Side-chain replacements in a nanobody against an HPt domain-containing protein

The target was an HPt domain-containing protein: MTTADIKAIHDPDLALARAGGRADVRDGTLIGLLDLLDDPTRGGLLLDVDRYSRETAVCREAAHRAVGVARQAATPQLEALLVALEEALAAGDLAAAARWGQRLPAAVEAVCTVLGGNGSSGQMSD

Starting nanobody, numbered sequentially along the chain: EVQLVESGGRLVRTGGSLRLSCAASGFTLSIFTVGWFRQAPGKEREVVAAINTVIGYTWHADFVKGRFTISRDNAKNTVYLQMNSLKPEDTAVYYCAASKDPVIVDSPSDYDYWGQGTQVTVSS

Predicted structure:
């Protein structure tokens, strides 16, 4: 991965601040984001790029909601992709929407990796 | 036509401060990432700091944290690099670069547009 450092995937200091200093709220918000994007009736439809042209308004609303949750969870890279996707859908630029949407599975997996890989008490030394 | 023009590079003493500017024209910043890179003689170009112009998220390389700060003024389509506590090893040509990628990227090959650079020289 040639992206920015791990804080750009999930920024734990920003996430804690947005959780009012409560680590349980911070962690629950991140899990809730992943649950949202795993549910095809909510945010999960965004992972099916073929639906963008057929259900543009529904996908735009789903992207809008996912932006808010990604912001609250302090996942800047995923938030930036979702904002770009929402803007492309709003503009009717389906080629741009598909380009950004095709990157969502990898961006979600990166967040999952930070949550699961760092769950070994954050030592990362293996 | 997309254009990036850096300014503000000059000679400064060790411990001094300098602010670089990158004026952008010919494109919207709503989905662009803007980064500052530097290249010292005989070295590879390296990322110094970057900002997502849509969500405002900033990133700084570890070797400049606490000393350099990237920021932007959307009204002027301008990105700044405030450089404090300058050291001789900060001597380099500084480049502004912009990416169509909505996430922060740290490789020169990920950037689509480049300025011509501005020289910063830090004397002992």
């Amino acid at each position: 991965m040639t992206t920015a450092d791990i804080k750009a995937i999930h920024d734990p200091d920003l996430a804690l601040a947005r959780a009012g200093g409560r680590a349980d709220v911070r962690d629950g918000t991140l899990i809730g984001l992943l649950d949202l994007l795993d549910d095809p009736t909510r945010g999960g439809l965004l992972l099916d790029v073929d639906r963008y042209s057929r259900e543009t308004a529904v996908c735009r609303e789903a992207a809008h909601r996912a932006v808010g949750v990604a912001r609250q969870a302090a996942t800047p890279q995923l938030e930036a992709l979702l904002v770009a996707l929402e803007e492309a859908l709003a503009a009717g630029d389906l080629a741009a929407a598909a380009r950004w949407g095709q990157r969502l599975p990898a961006a979600v997996e990166a967040v999952c990796t930070v949550l699961g890989g760092n769950g070994s008490s954050g030592q990362m030394s293996d | 036509e997309v254009q990036l023009v850096e300014s503000g590079g000059r000679l400064v003493r060790t411990g001094g401060s300098l602010r670089l500017s990158c004026a952008a024209s010919g494109f919207t910043l709503s989905i662009f990432t803007v980064g500052w890179f530097r290249q010292a003689p005989g070295k590879e170009r390296e990322v110094v700091a970057a900002i997502n112009t849509v969500i405002g998220y900033t990133w700084h390389a570890d070797f400049v944290k606490g000393r350099f700060t990237i920021s932007r003024d959307n009204a002027k389509n301008t990105v700044y690099l405030q450089m404090n506590s300058l050291k001789p090893e900060d001597t380099a040509v500084y480049y502004c670069a912009a990416s169509k990628d909505p996430v922060i990227v740290d490789s020169p090959s990920d950037y689509d547009y480049w300025g011509q650079g501005t020289q910063v020289t830090v004397s002992s």

All structures and binding effects described here were predicted by computation, and none was measured.

The model indicated that K100W, in the binder's CDR3, greatly weakened the interface. The lysine had only grazed target W100, and with tryptophan the binder could not be placed reliably. So slight a contact did not explain the loss. The starting design remained the template.

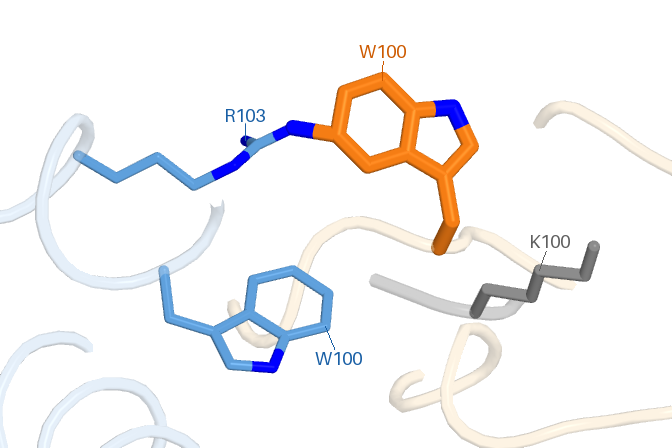
K100W near target W100 and R103, with the old side chain in gray, the new one in orange and target residues in blue. These views use one predicted model apiece and draw its polar contacts as dashes; the text follows the consensus of the predictions, so the two can differ.

The binder was modified through D101N in CDR3, and its predicted affinity fell sharply. D101 had formed a salt bridge with target R103, and the variant had no dependable pose. Asparagine is similar in size but neutral, which suggested that the charge mattered.

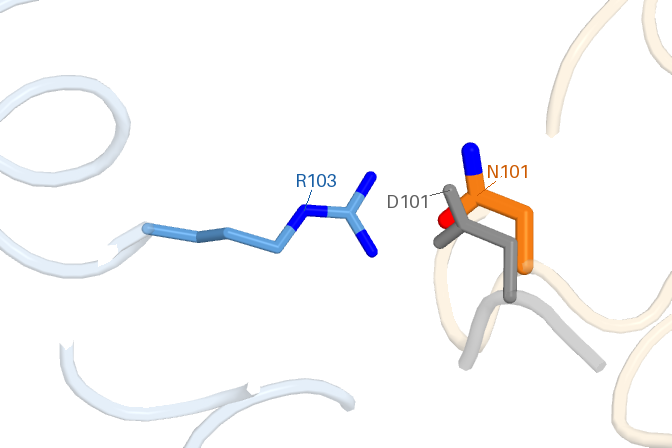
D101N beside target R103.

With Y57E in place in CDR2, modelled binding was much weaker than for the template. The tyrosine had packed against target A8 and P76 and hydrogen-bonded to target D11 and the K7 backbone. No convincing complex emerged, perhaps because glutamate removed the ring and brought a like charge near D11.

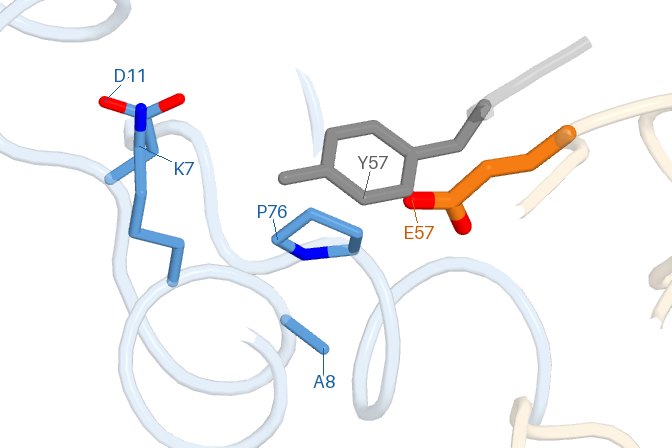
Y57E with target K7, A8, D11 and P76.

In the D101K variant, predicted recognition of the target was far poorer than in the template. Lysine put a positive charge where aspartate had paired with target R103, plausibly turning attraction into repulsion, and the binder's placement became uncertain.

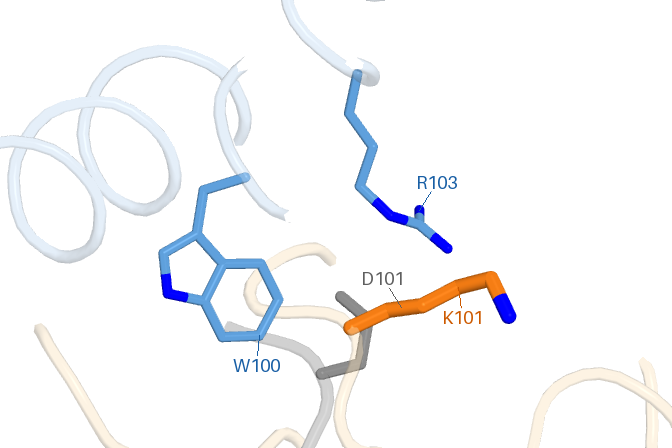
D101K near target W100 and R103.

When Y57M was evaluated, the binder was predicted to bind more weakly than the template. No reliable pose was obtained. Methionine is hydrophobic and might suit target A8 and P76, but it lacks tyrosine's flat ring and hydrogen-bonding hydroxyl.

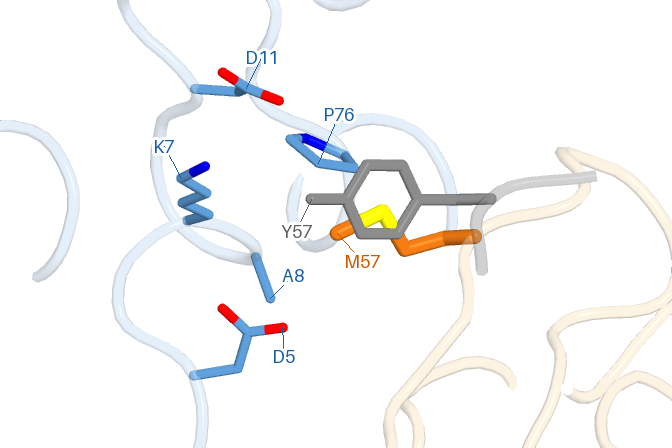
Y57M with target D5, K7, A8, D11 and P76.

According to the model, D106Y in CDR3 greatly strengthened the interface. The aspartate had scarcely reached target T2, whereas the tyrosine lay against target D5 and hydrogen-bonded to target Q77. Binder I104 gained packing and a backbone hydrogen bond with Q77, while binder Y57 lost its bond to target D11. Added surface and the removal of a negative charge near D5 may both have helped. This variant became the template.

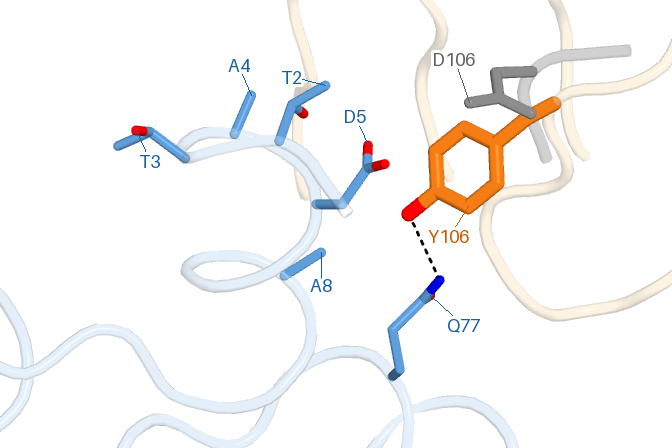
D106Y with target T2, D5, A8 and Q77.

F32Y, V54I and K100D were introduced together, and computed affinity rose. In CDR1, where F32 had made no lasting contact, Y32 packed against target A84 and hydrogen-bonded to target E87. In CDR2, I54 kept the valine's contact with target V83 and also reached A80. Binder D100 formed a salt bridge with target R99. Elsewhere, binder Y57 gained a hydrogen bond to the target A8 backbone, and binder I104 lost its hold on target Q77. No single replacement could be credited, and all three were carried forward.

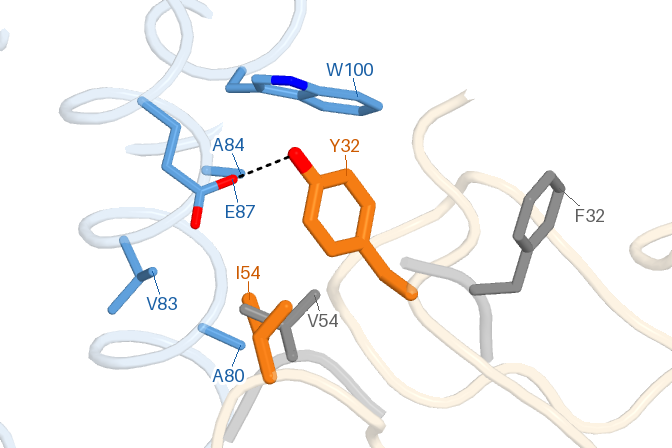
V54I and F32Y with target A80, V83, A84 and E87.

With N52V and Y57M in CDR2, binding was expected to be much weaker than for the template. N52 had lightly touched target A80, while Y57 had packed against target A8 and P76 and hydrogen-bonded to D5 and the A8 backbone. The variant could not be positioned with confidence. Y57M had been unfavorable alone, but the share due to N52V was unresolved.

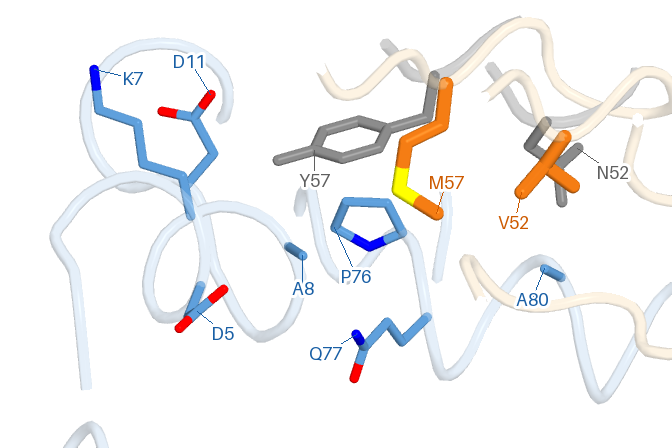
Y57M and N52V with target D5, A8, P76 and A80.

Modelled recognition in the D101W variant was far poorer than in the template. Tryptophan could not supply the salt bridge to target R103, and no credible pose was found. As with asparagine and lysine, loss of the negative charge was the simplest explanation.

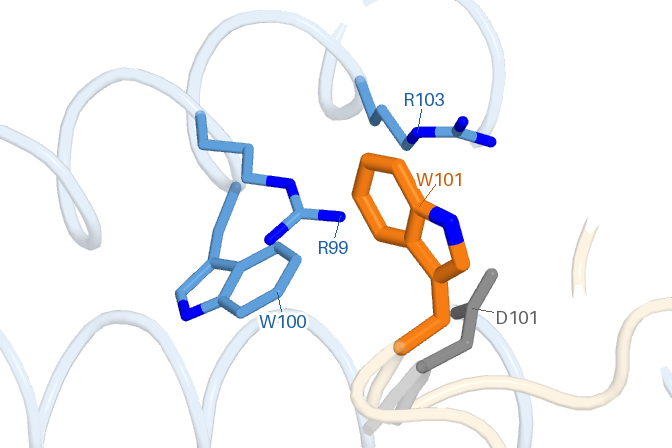
D101W near target R99, W100 and R103.

A variant combining Y57E, D100V and Y106T was evaluated and predicted to bind far more weakly than the template. It gave up the rings that had rested on target A8, P76 and T2, along with the acid paired with target R99, and its pose was uncertain. Y57E, very damaging alone, may have been sufficient to cause the loss.

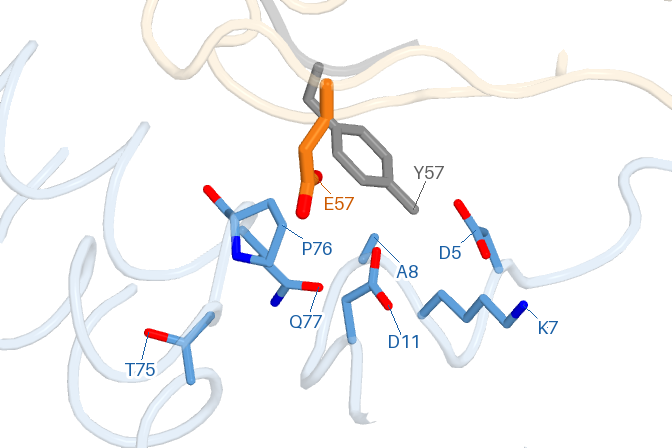
Y57E, with the variant laid onto the earlier design's pose, near target D5, K7, A8, D11 and P76.

The model suggested that Y57N severely weakened the interface. Asparagine only brushed target P76 and retained neither the packing on target A8 nor the tyrosine's hydrogen bonds. Although polar, it was probably too short to reach the same partners.

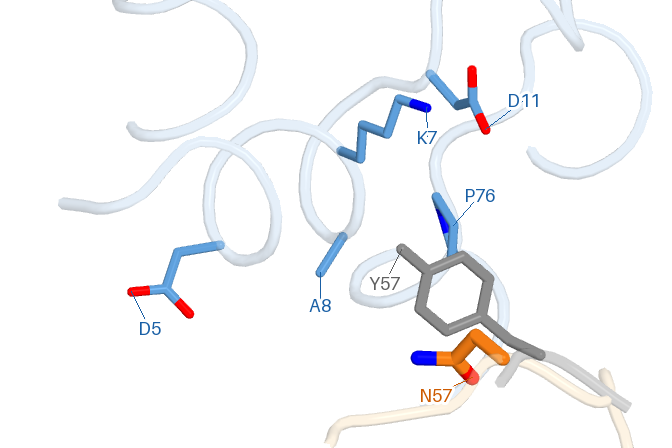
Y57N with target D5, K7, A8, D11 and P76.

The binder was altered through L29R in CDR1 and V105T in CDR3, and its predicted affinity increased. Neither position touched the target consistently before or after, so the contacts did not explain the gain. Both replacements, each exchanging a hydrophobic side chain for a more polar one, entered the template.

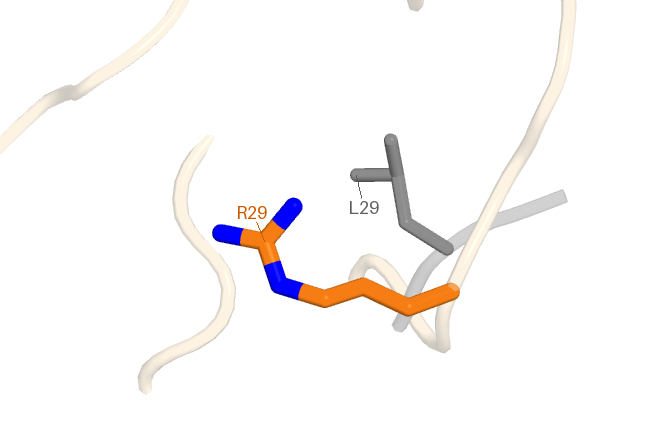
L29R, with no target residue close enough to be drawn.

With Y57L in place, computed binding was much weaker than for the template. Leucine still packed against target P76 but lost both the packing and the backbone hydrogen bond at target A8. Hydrophobic character alone therefore appeared unable to substitute for tyrosine.

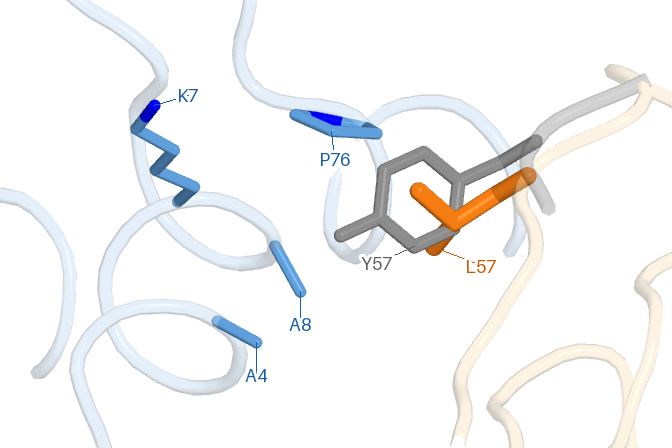
Y57L with target A4, K7, A8 and P76.

In the variant carrying W59Y in CDR2 and P102L in CDR3, predicted recognition was far poorer than in the template. Y59 met target A4, where the tryptophan had lacked a stable contact. L102 kept the proline's contacts with target A80, L81 and W100 but not A84. The binder also shifted: its Y32 left target A84 and E87, and its Y57 hydrogen-bonded to target D11 instead of the A8 backbone. Losing proline's rigidity may have unsettled CDR3, although the two replacements were not tested separately.

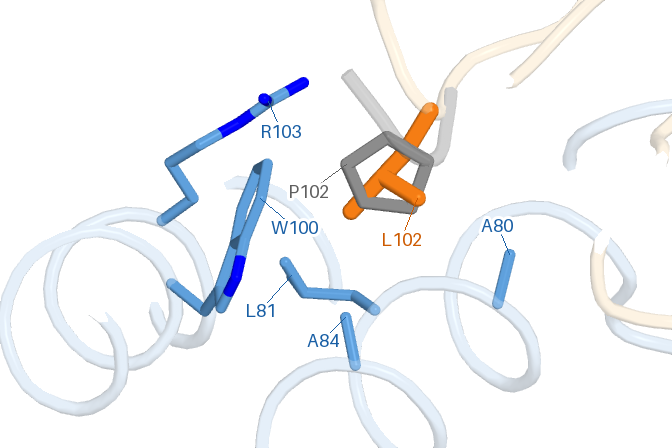
P102L with target A80, L81, A84, W100 and R103.

On evaluation, the D100Y binder was expected to bind about as strongly as the template. The salt bridge to target R99 gave way to a marginal contact with target W100, and binder Y32 lost target A84 and E87. New interactions may have compensated, since binder R29 formed a salt bridge with target D93 and binder S30 hydrogen-bonded to E87. The template kept D100.

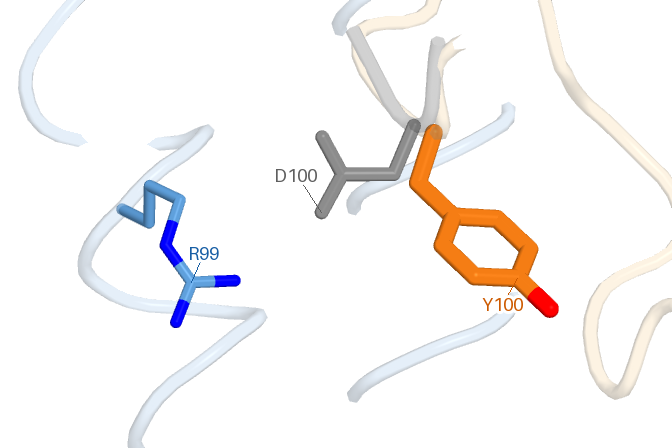
D100Y beside target R99.

The model indicated that I54A strengthened the interface. Isoleucine had packed against target V83, which alanine hardly reached, but binder Y32 gained packing on target E87 and binder Y106 on target T2. The smaller side chain may have let other parts of the binder settle closer. The replacement was kept.

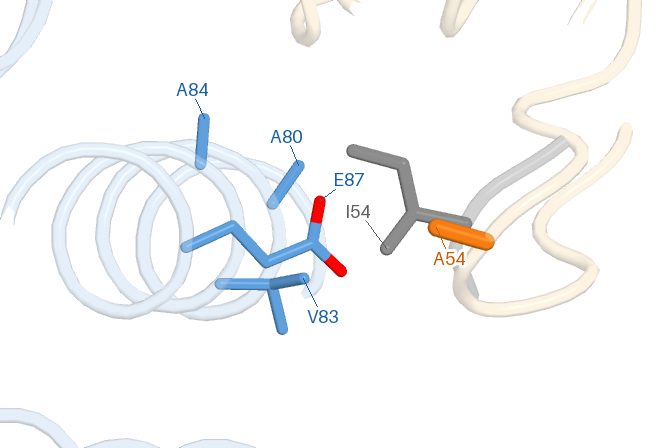
I54A with target A80, V83, A84 and E87.

This variant was the best overall and was predicted to bind far more strongly than the starting design, from which it differed by L29R, F32Y, V54A, K100D, V105T and D106Y.

Its sequence was: EVQLVESGGRLVRTGGSLRLSCAASGFTRSIYTVGWFRQAPGKEREVVAAINTAIGYTWHADFVKGRFTISRDNAKNTVYLQMNSLKPEDTAVYYCAASDDPVITYSPSDYDYWGQGTQVTVSS

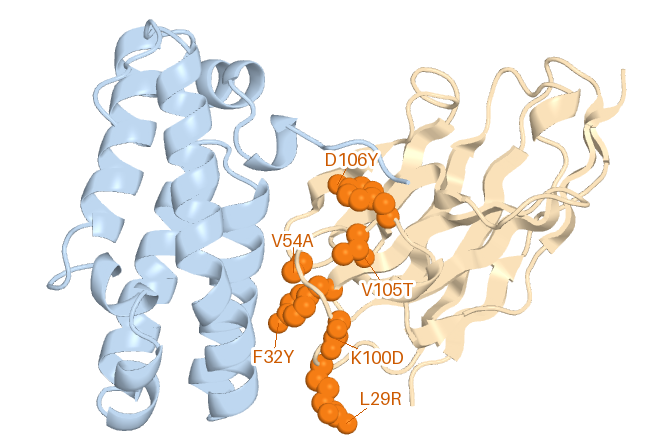
The whole final complex, with the target in pale blue, the binder in pale orange and side chains that differ from the start as orange spheres.

Taken together, the predictions favored a binder that covered the target's largely hydrophobic helical surface from P76 to A84, using I55, P102 and V103, with polar anchors around it. The clearest requirements were aspartate at binder position 101, opposite target R103, and tyrosine at 57, which combined packing on target A8 and P76 with hydrogen bonding. Every replacement tried at either position lowered predicted binding. Tyrosine instead of aspartate at 106, near the target's N-terminus, gave the largest gain from a single replacement, and alanine was preferred to isoleucine at 54.

Binder Y32 facing target E87, D100 facing target R99, and R29 with T105 were favored only in combinations, and the salt bridge at 100 appeared dispensable. The predictions argued against neutralizing or reversing the charge at binder position 101, removing the tyrosine at 57, placing tryptophan at 100, or combining W59Y with P102L.